Reading a nanobody interface with an archaeal Toprim protein

The target is a Toprim domain-containing protein from Archaea, possibly one domain of it: MSLSRRKFDYILEHVKRLKELSMECPVIVEGARDEQALRAVGVEGEILKVQTAGSVVEFCEGIAARYDEVILFTDLDSAGKRIGKAVKKYLTDKGVKVDDNTAKRLMYALDTAEAENLSKRFEKACRRFRYP

The binder is a nanobody, which starts as: QVQLVESGGGSVQAGGSLRLSCAASGYTDSIRFVAWFRQAPGKGDERVAVIFISDGYTNYADSVKGRFTISQDNAKNTVYLQMNSLKPEDTALYYCASRLRGEISKDDYNWGQGTQVTVSS

This is the structural model for those sequences.
């Protein structure tokens, strides 16, 4: 199914939700290209990159010490799912609220499994519907 | 600001129940979540329960899971901690804390004064 007006409105709703949530808690991505893509769609809050830590455990311990809530925005391919599952389990066990639904809904709606492609796909959708 | 006032503490026999209240005043529409902490003598703080106001998400410490229930009454700007099957090790000073919209760090909590809970065997 090609992109419809209803699907585009759904994408806009979830981009707005992502931007709003990112002002309340950090967004977790895998690396710098993912961060660049989220900035390009208008995420202005804090973005934390798993790849900057020596291990997933070290990364998650730093988060659990500082934050009560996070947005998880890792890739939906097999490697990204493995990382995301480990991060979600560790943080949830430490009492951190994890939102991974916003990311999944956006990437599925934009037909991408990779966070780094999100902005390019969103910009294309915006041009098709003449959205500023 | 937001001011938090706890009430409902007291003494109870083991196996008993108490309900704590955390009443919020001030800019209460800005509250992101409310959490209950406790500090037992000679021990550090433990977060026993949290509730996120907008969606009702809750989380509990393993030590209280199944015995304590956190809930909210938004009309009264009050969060409750229902404590059932109380044990002597639940004896502690109980505090509520809040984090406001736009605050992202545990360093940004607003704290209440605390209410004492004593559970005798």
């Amino acid at each position: 199914m090609s992109l419809s007006r209803r699907k585009f409105d759904y994408i806009l709703e979830h981009v707005k939700r992502l931007k709003e949530l990112s002002m309340e808690c950090p967004v977790i991505v895998e690396g710098a290209r993912d961060e660049q893509a989220l900035r390009a769609v208008g995420v202005e809050g804090e973005i934390l990159k798993v790849q900057t830590a020596g291990s997933v455990v070290e990364f998650c311990e730093g988060i659990a010490a500082r934050y009560d809530e996070v947005i998880l925005f890792t890739d939906l391919d097999s490697a990204g799912k493995r990382i995301g599952k480990a991060v979600k389990k560790y943080l949830t066990d430490k009492g951190v609220k994890v939102d991974d639904n916003t990311a999944k809904r956006l990437m599925y709606a934009l037909d991408t499994a990779e966070a780094e492609n999100l902005s390019k796909r969103f910009e294309k959708a915006c041009r098709r519907f003449r959205y500023p | 600001q937001v001011q938090l006032v706890e009430s409902g503490g007291g003494s109870v026999q083991a196996g008993g129940s108490l309900r704590l209240s955390c009443a919020a005043s001030g800019y209460t529409d800005s509250i992101r979540f409310v959490a209950w902490f406790r500090q037992a003598p000679g021990k550090g703080d433990e977060r026993v329960a949290v509730i996120f106001i907008s969606d009702g998400y809750t989380n509990y410490a393993d030590s209280v899971k199944g015995r304590f229930t956190i809930s909210q009454d938004n009309a009264k700007n009050t969060v409750y901690l229902q404590m059932n099957s109380l044990k002597p090790e639940d004896t502690a000073l109980y505090y509520c804390a809040s984090r406001l919209r736009g605050e992202i760090s545990k360093d940004d909590y607003n704290w209440g004064q605390g209410t004492q809970v004593t559970v005798s065997s």

Numbering runs sequentially along each chain, not by an antibody scheme. The site on the target takes in helical residues E24 and A64 to R66, loop residues C25, E46, Y67, D68 and G95, and strand residues E69 and K97. It thus combines three central acids, E24, D68 and E69, with an aromatic ring and a lysine.

Every structure here is modelled, and every verdict on binding is a prediction drawn from that model rather than a measurement. Each design makes substitutions in the binder and is compared with the best so far, called the template.

Is the predicted effect of Y57L on affinity positive, negative or null? Strongly negative. In CDR2, the Y57 ring lies against the target's K97, whereas leucine only grazes it. A flat ring probably suits the long lysine side chain better than a shorter, branched group. Small contacts appear elsewhere, but framework residue R47 loses its salt bridge to the target's D68.

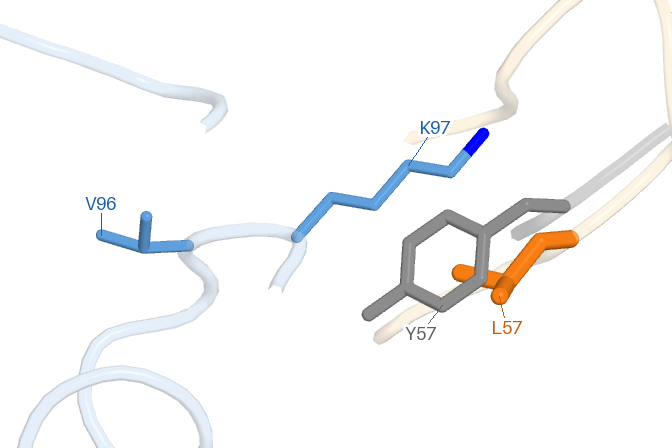
Y57L beside target V96 and K97, with the old side chain gray, the new one orange and target residues blue. Dashes in these pictures mark polar contacts in a single prediction; the description keeps to bonds found in a majority of the models.

How do R99N, G102L and D107Q, all in CDR3, change predicted binding? They erode it severely, and the binder can no longer be placed reliably. R99 bridges the target's D68 and E69, which a short, neutral asparagine cannot do. G102 makes a backbone hydrogen bond to the target's E24, and leucine may hinder that approach. D107 has no lasting contact. The blame cannot be divided among the three.

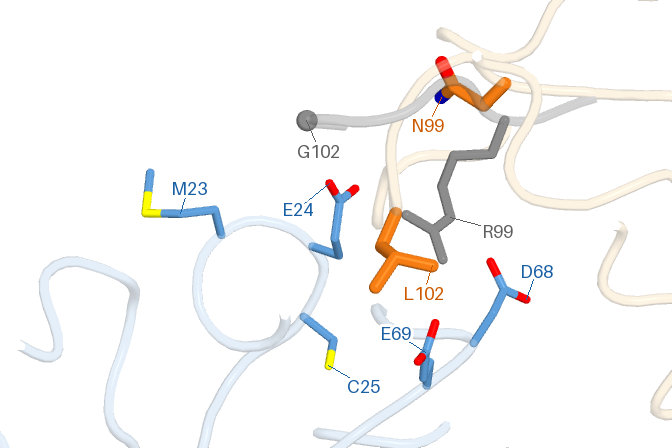
G102L and R99N laid onto the template's pose, near target E24, D68 and E69.

What is the modelled outcome of S54G, I104V and S105T? An improvement, and this design becomes the template. In CDR3, valine keeps isoleucine's contacts with the target's E24, C25 and Y67. S105 only brushes the target's R66, while threonine, with its extra methyl, rests against Y67. Position 54 in CDR2 makes no steady contact either way. The added packing is a plausible cause, though it is not tested alone.

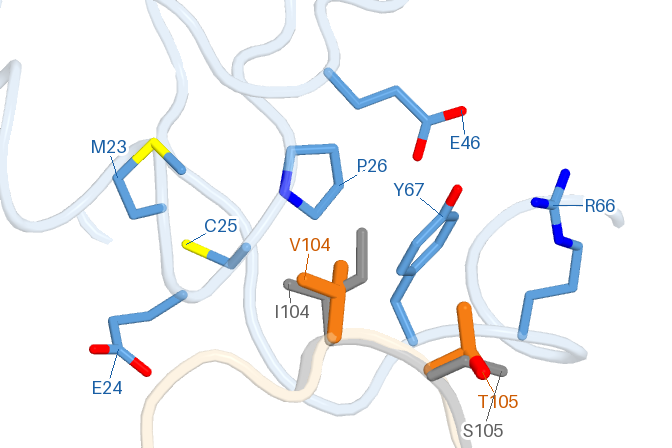
I104V and S105T with target E24, C25, R66 and Y67.

Should we expect F52L, N59F, G102H and Y109K to leave binding intact, or change it? Change it, much for the worse, with no dependable pose predicted. In CDR2, F52 covers the target's E69 and K97, while N59 hardly reaches T92 and G95. In CDR3, G102 bonds to the target's E24, and Y109 both leans on and hydrogen bonds to D68. Lysine complements that acid in charge, but the set removes two contacting rings and puts bulk on a glycine, any of which could matter.

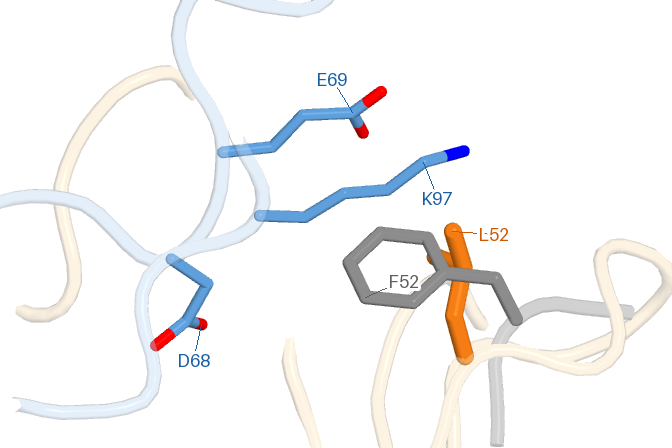
F52L with target D68, E69 and K97.

Suppose our budget covers only designs predicted to improve binding. Does T105G qualify? It does not; predicted binding falls sharply. The threonine's packing against the target's Y67 gives way to faint contacts with R66, Y67 and D68. The binder's R32 also loses its packing with target E24, V104 its contact with C25, and R47 its bridge to D68. Glycine may loosen CDR3 as well as removing a side chain.

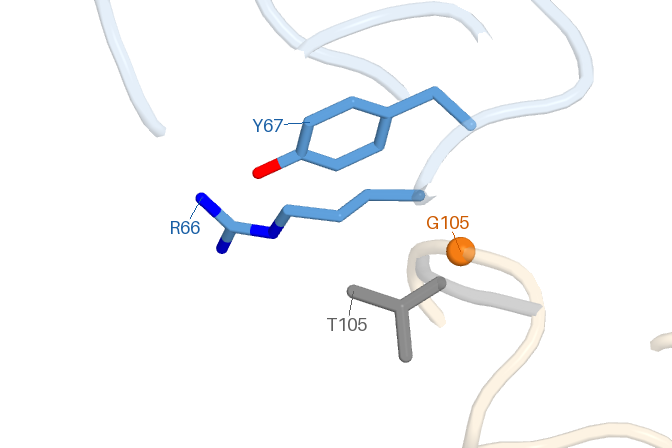
T105G with target R66 and Y67.

Do F52L, D55L, Y57L and N59S favour binding or disfavour it? The model strongly disfavours them. In the template, F52, D55 and Y57 of CDR2 surround the target's K97 with two rings and a salt bridge. Three leucines offer neither ring nor charge, and the pose shifts: L52 meets the target's E24, L55 meets E20, and L57 skims R17. S59 only glances off K97, and the binder's G102 loses its bond to E24. Hydrophobic bulk alone seems a poor match for this lysine.

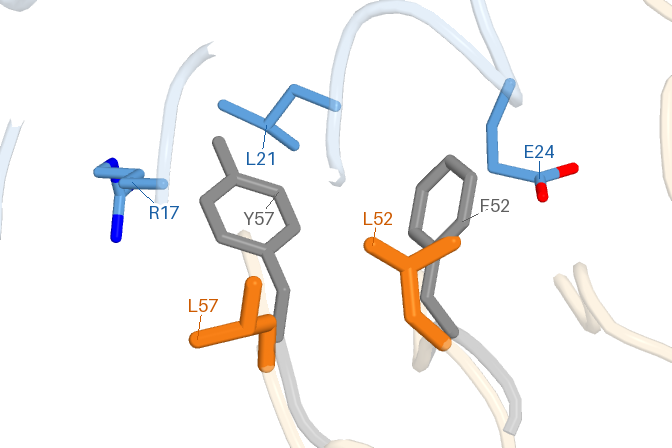
F52L and Y57L near target R17, L21 and E24, with the old binder laid onto the new pose.

Is the computed effect of F33L positive, negative or null? Positive, and L33 joins the template. This CDR1 position sits against the target's D68 both before and after. The smaller leucine may fit more easily beside an aspartate that the binder's R99, K106 and Y109 also engage, but the contacts themselves do not explain the gain.

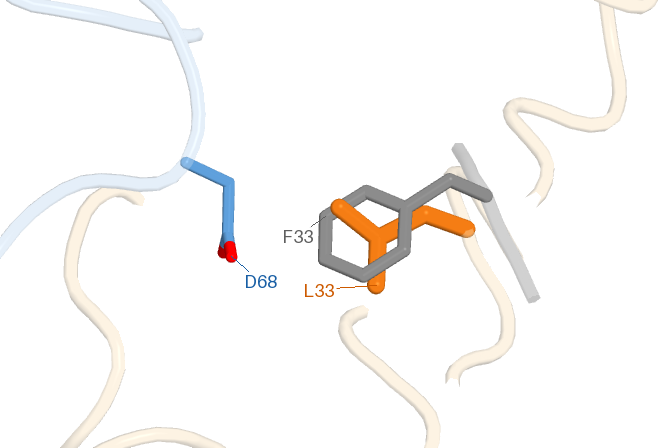
F33L with target D68.

How does T105G change predicted binding now that L33 is present? It erodes it, though less severely than before. Threonine's contact with the target's Y67 again dwindles to a light touch on R66 and Y67, this time without losses elsewhere. As a lone substitution, glycine appears to give up useful packing.

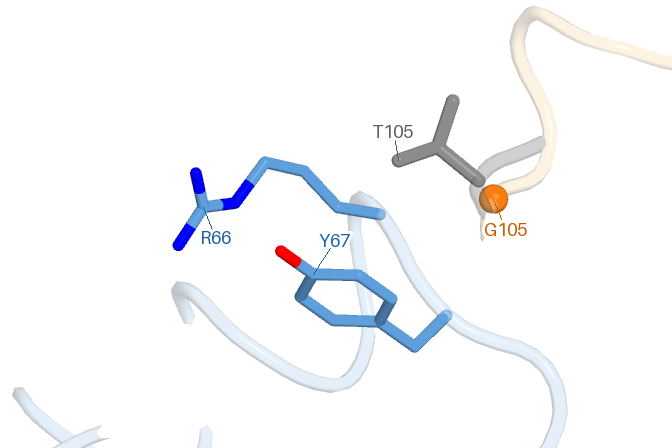
T105G beside target R66 and Y67.

What is the predicted outcome of Y57A, E103L, V104N and D108H? A reduction. Alanine in CDR2 still touches the target's K97, but has far less surface to offer than tyrosine. In CDR3, N104 gains a hydrogen bond to the target's E46 and stays against Y67, yet gives up valine's contacts with E24 and C25. Position 103 trades a marginal contact with target E24 for one with M23, position 108 stays clear, and the binder's R101 now meets E24. The new contacts may not repay the lost packing.

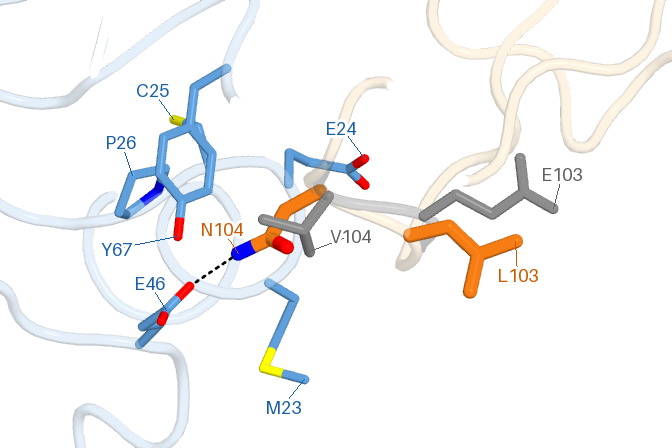
V104N and E103L with target M23, E24, C25, E46 and Y67.

Should we expect L33I, F52H, Y57K and Y109T to preserve binding, or change it? Change it, greatly for the worse: the model settles on no trustworthy complex. L33 and Y109 both contact the target's D68, and threonine is probably too short to stand in for tyrosine. Histidine puts a smaller, more polar ring where F52 spans the target's D68, E69 and K97, and K57 would bring like charge to K97. Any of these could contribute.

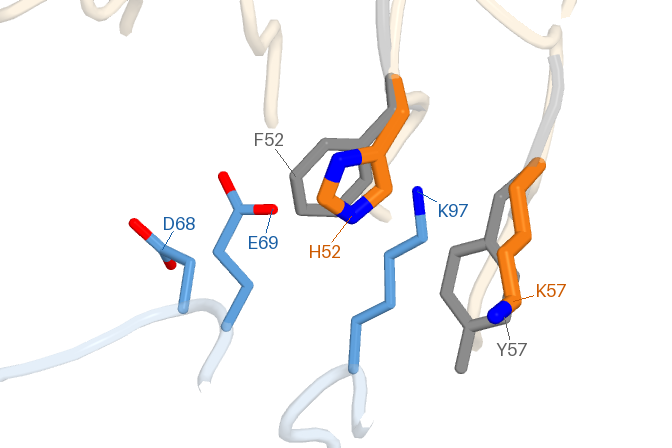
F52H and Y57K laid onto the template's pose, near target D68, E69 and K97.

If only predicted improvements earn a place, does the design with D55M, R99K, V104K and K106H qualify? It does not; modelled binding drops steeply and the nanobody docks differently. Position 55 leaves its salt bridge with the target's K97, and the methionine lies among L48, R66 and Y67, with backbone bonds to E46 and Y67. CDR3 largely lets go. K99 holds neither of R99's acidic partners, K104 scarcely reaches target E24, and H106 loses K106's hydrogen bonds to the backbone of target A64 and R66. Keeping a positive charge at 99 is not enough in this combination.

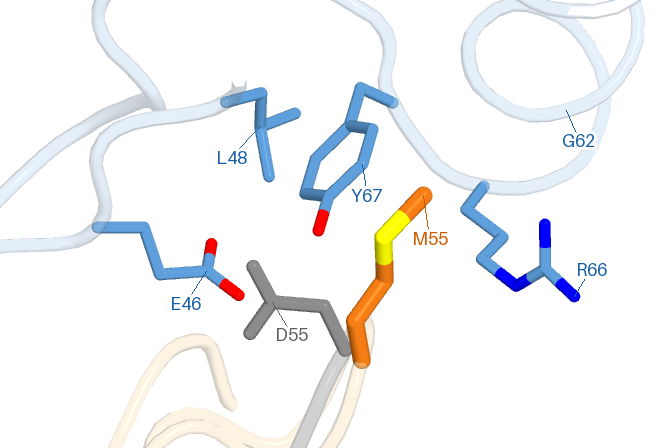
D55M near target E46, L48, R66 and Y67, with the old binder laid onto the new pose.

Do L33H, Y57W, R99N and K106W favour predicted binding or disfavour it? They disfavour it heavily, leaving the pose uncertain. R99N again removes the charge facing the target's D68 and E69. Tryptophan is unlikely to mimic the slender K106, which runs along target R66, Y67 and D68 and bonds to the backbone of A64. The substitutions at 33 and 57 also alter the side chains against target D68 and K97, so no single cause stands out.

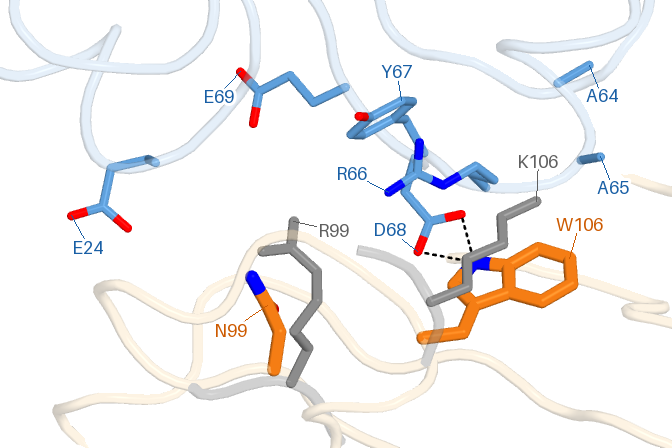
K106W and R99N with target A64 to E69 and E24.

Is the modelled effect of R32L, F52Y, Y57W and R99Y positive, negative or null? Very negative, with no convincing placement of the binder. R32 in CDR1 rests on the target's E24 and pairs with E69, while R99 pairs with D68 and E69. Replacing both takes away E69's salt bridges, a likely cost. The larger aromatics at 52 and 57, beside target K97, cannot be judged separately.

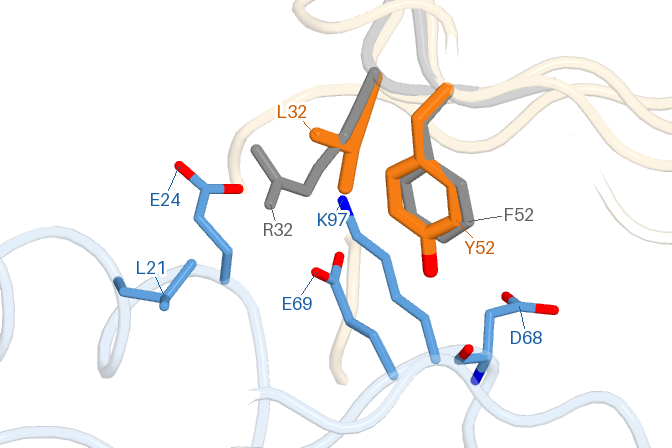
F52Y and R32L laid onto the template's pose, near target E24, D68, E69 and K97.

How do D29Y, E103L, T105G and D108H change predicted binding? They boost it, and all four enter the template. Positions 29 in CDR1 and 108 in CDR3 have no steady target contact, L103 brushes the target's E24 as glutamate did, and G105 gives up packing on Y67. The binder's R47 loses its bridge to target D68 and settles against G95, while F52 loses touch with D68. These contacts do not explain the gain. Removing three acids may ease repulsion from the acidic site, although E103L and D108H also appear in an earlier, weaker design. T105G hurts alone, so it may simply be tolerated here.

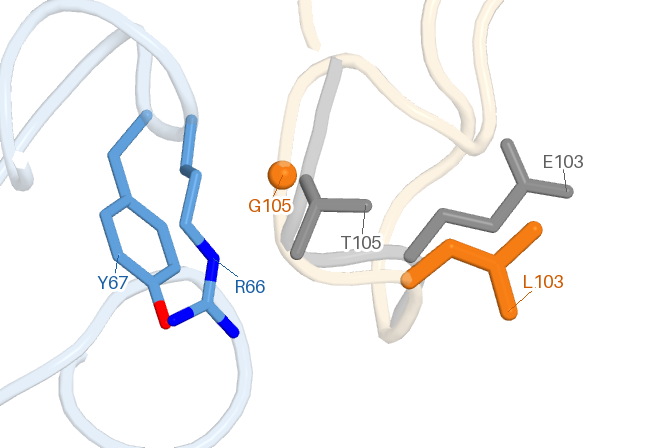
T105G and E103L with target R66 and Y67.

What is the computed outcome of R32N, D55S and Y109F? A large reduction, with no well-supported pose. Each substitution removes a polar link to the target: R32's salt bridge to E69, D55's to K97, and the Y109 hydroxyl that presumably bonds to D68. Asparagine also relieves R32's like-charge approach to target K97, but any benefit is swamped.

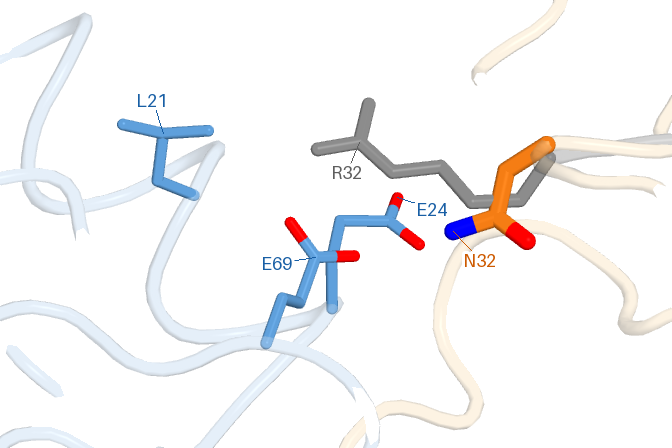
R32N laid onto the template's pose, near target L21, E24 and E69.

The best design carries D29Y, F33L, S54G, E103L, I104V, S105G and D108H. It is predicted to bind far better than the start, with a confidently modelled interface: QVQLVESGGGSVQAGGSLRLSCAASGYTYSIRLVAWFRQAPGKGDERVAVIFIGDGYTNYADSVKGRFTISQDNAKNTVYLQMNSLKPEDTALYYCASRLRGLVGKDHYNWGQGTQVTVSS

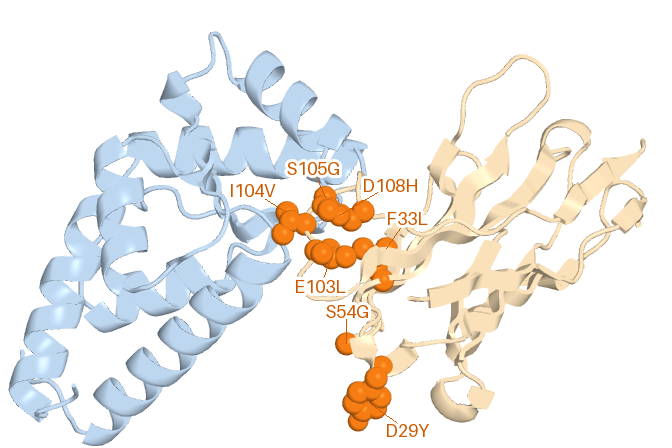
The final complex, with the target pale blue, the binder pale orange and side chains that differ from the start as orange spheres.

The predictions favour a binder that answers this target's charges precisely. Arginines at binder positions 32 and 99 serve the target's E69, with R99 and the Y109 hydroxyl also holding D68. The target's K97 is best met by an acid at 55 and rings at 52 and 57. CDR3 needs to follow the target closely, with G102 at E24, a compact hydrophobic residue at 104 against C25 and Y67, and lysine at 106 along A64 to D68. Framework R47 adds a hydrogen bond to target G95. Most of these preferences are inferred from combined substitutions, while single ones support leucine over phenylalanine at 33 and tyrosine over leucine at 57.

The predictions weigh against neutralising the salt bridges, stripping CDR2 of its rings, adding bulk at 102, or introducing glycine at 105 on its own. They favour keeping the polar core and making modest changes around it, perhaps including fewer acids at the binder's rim.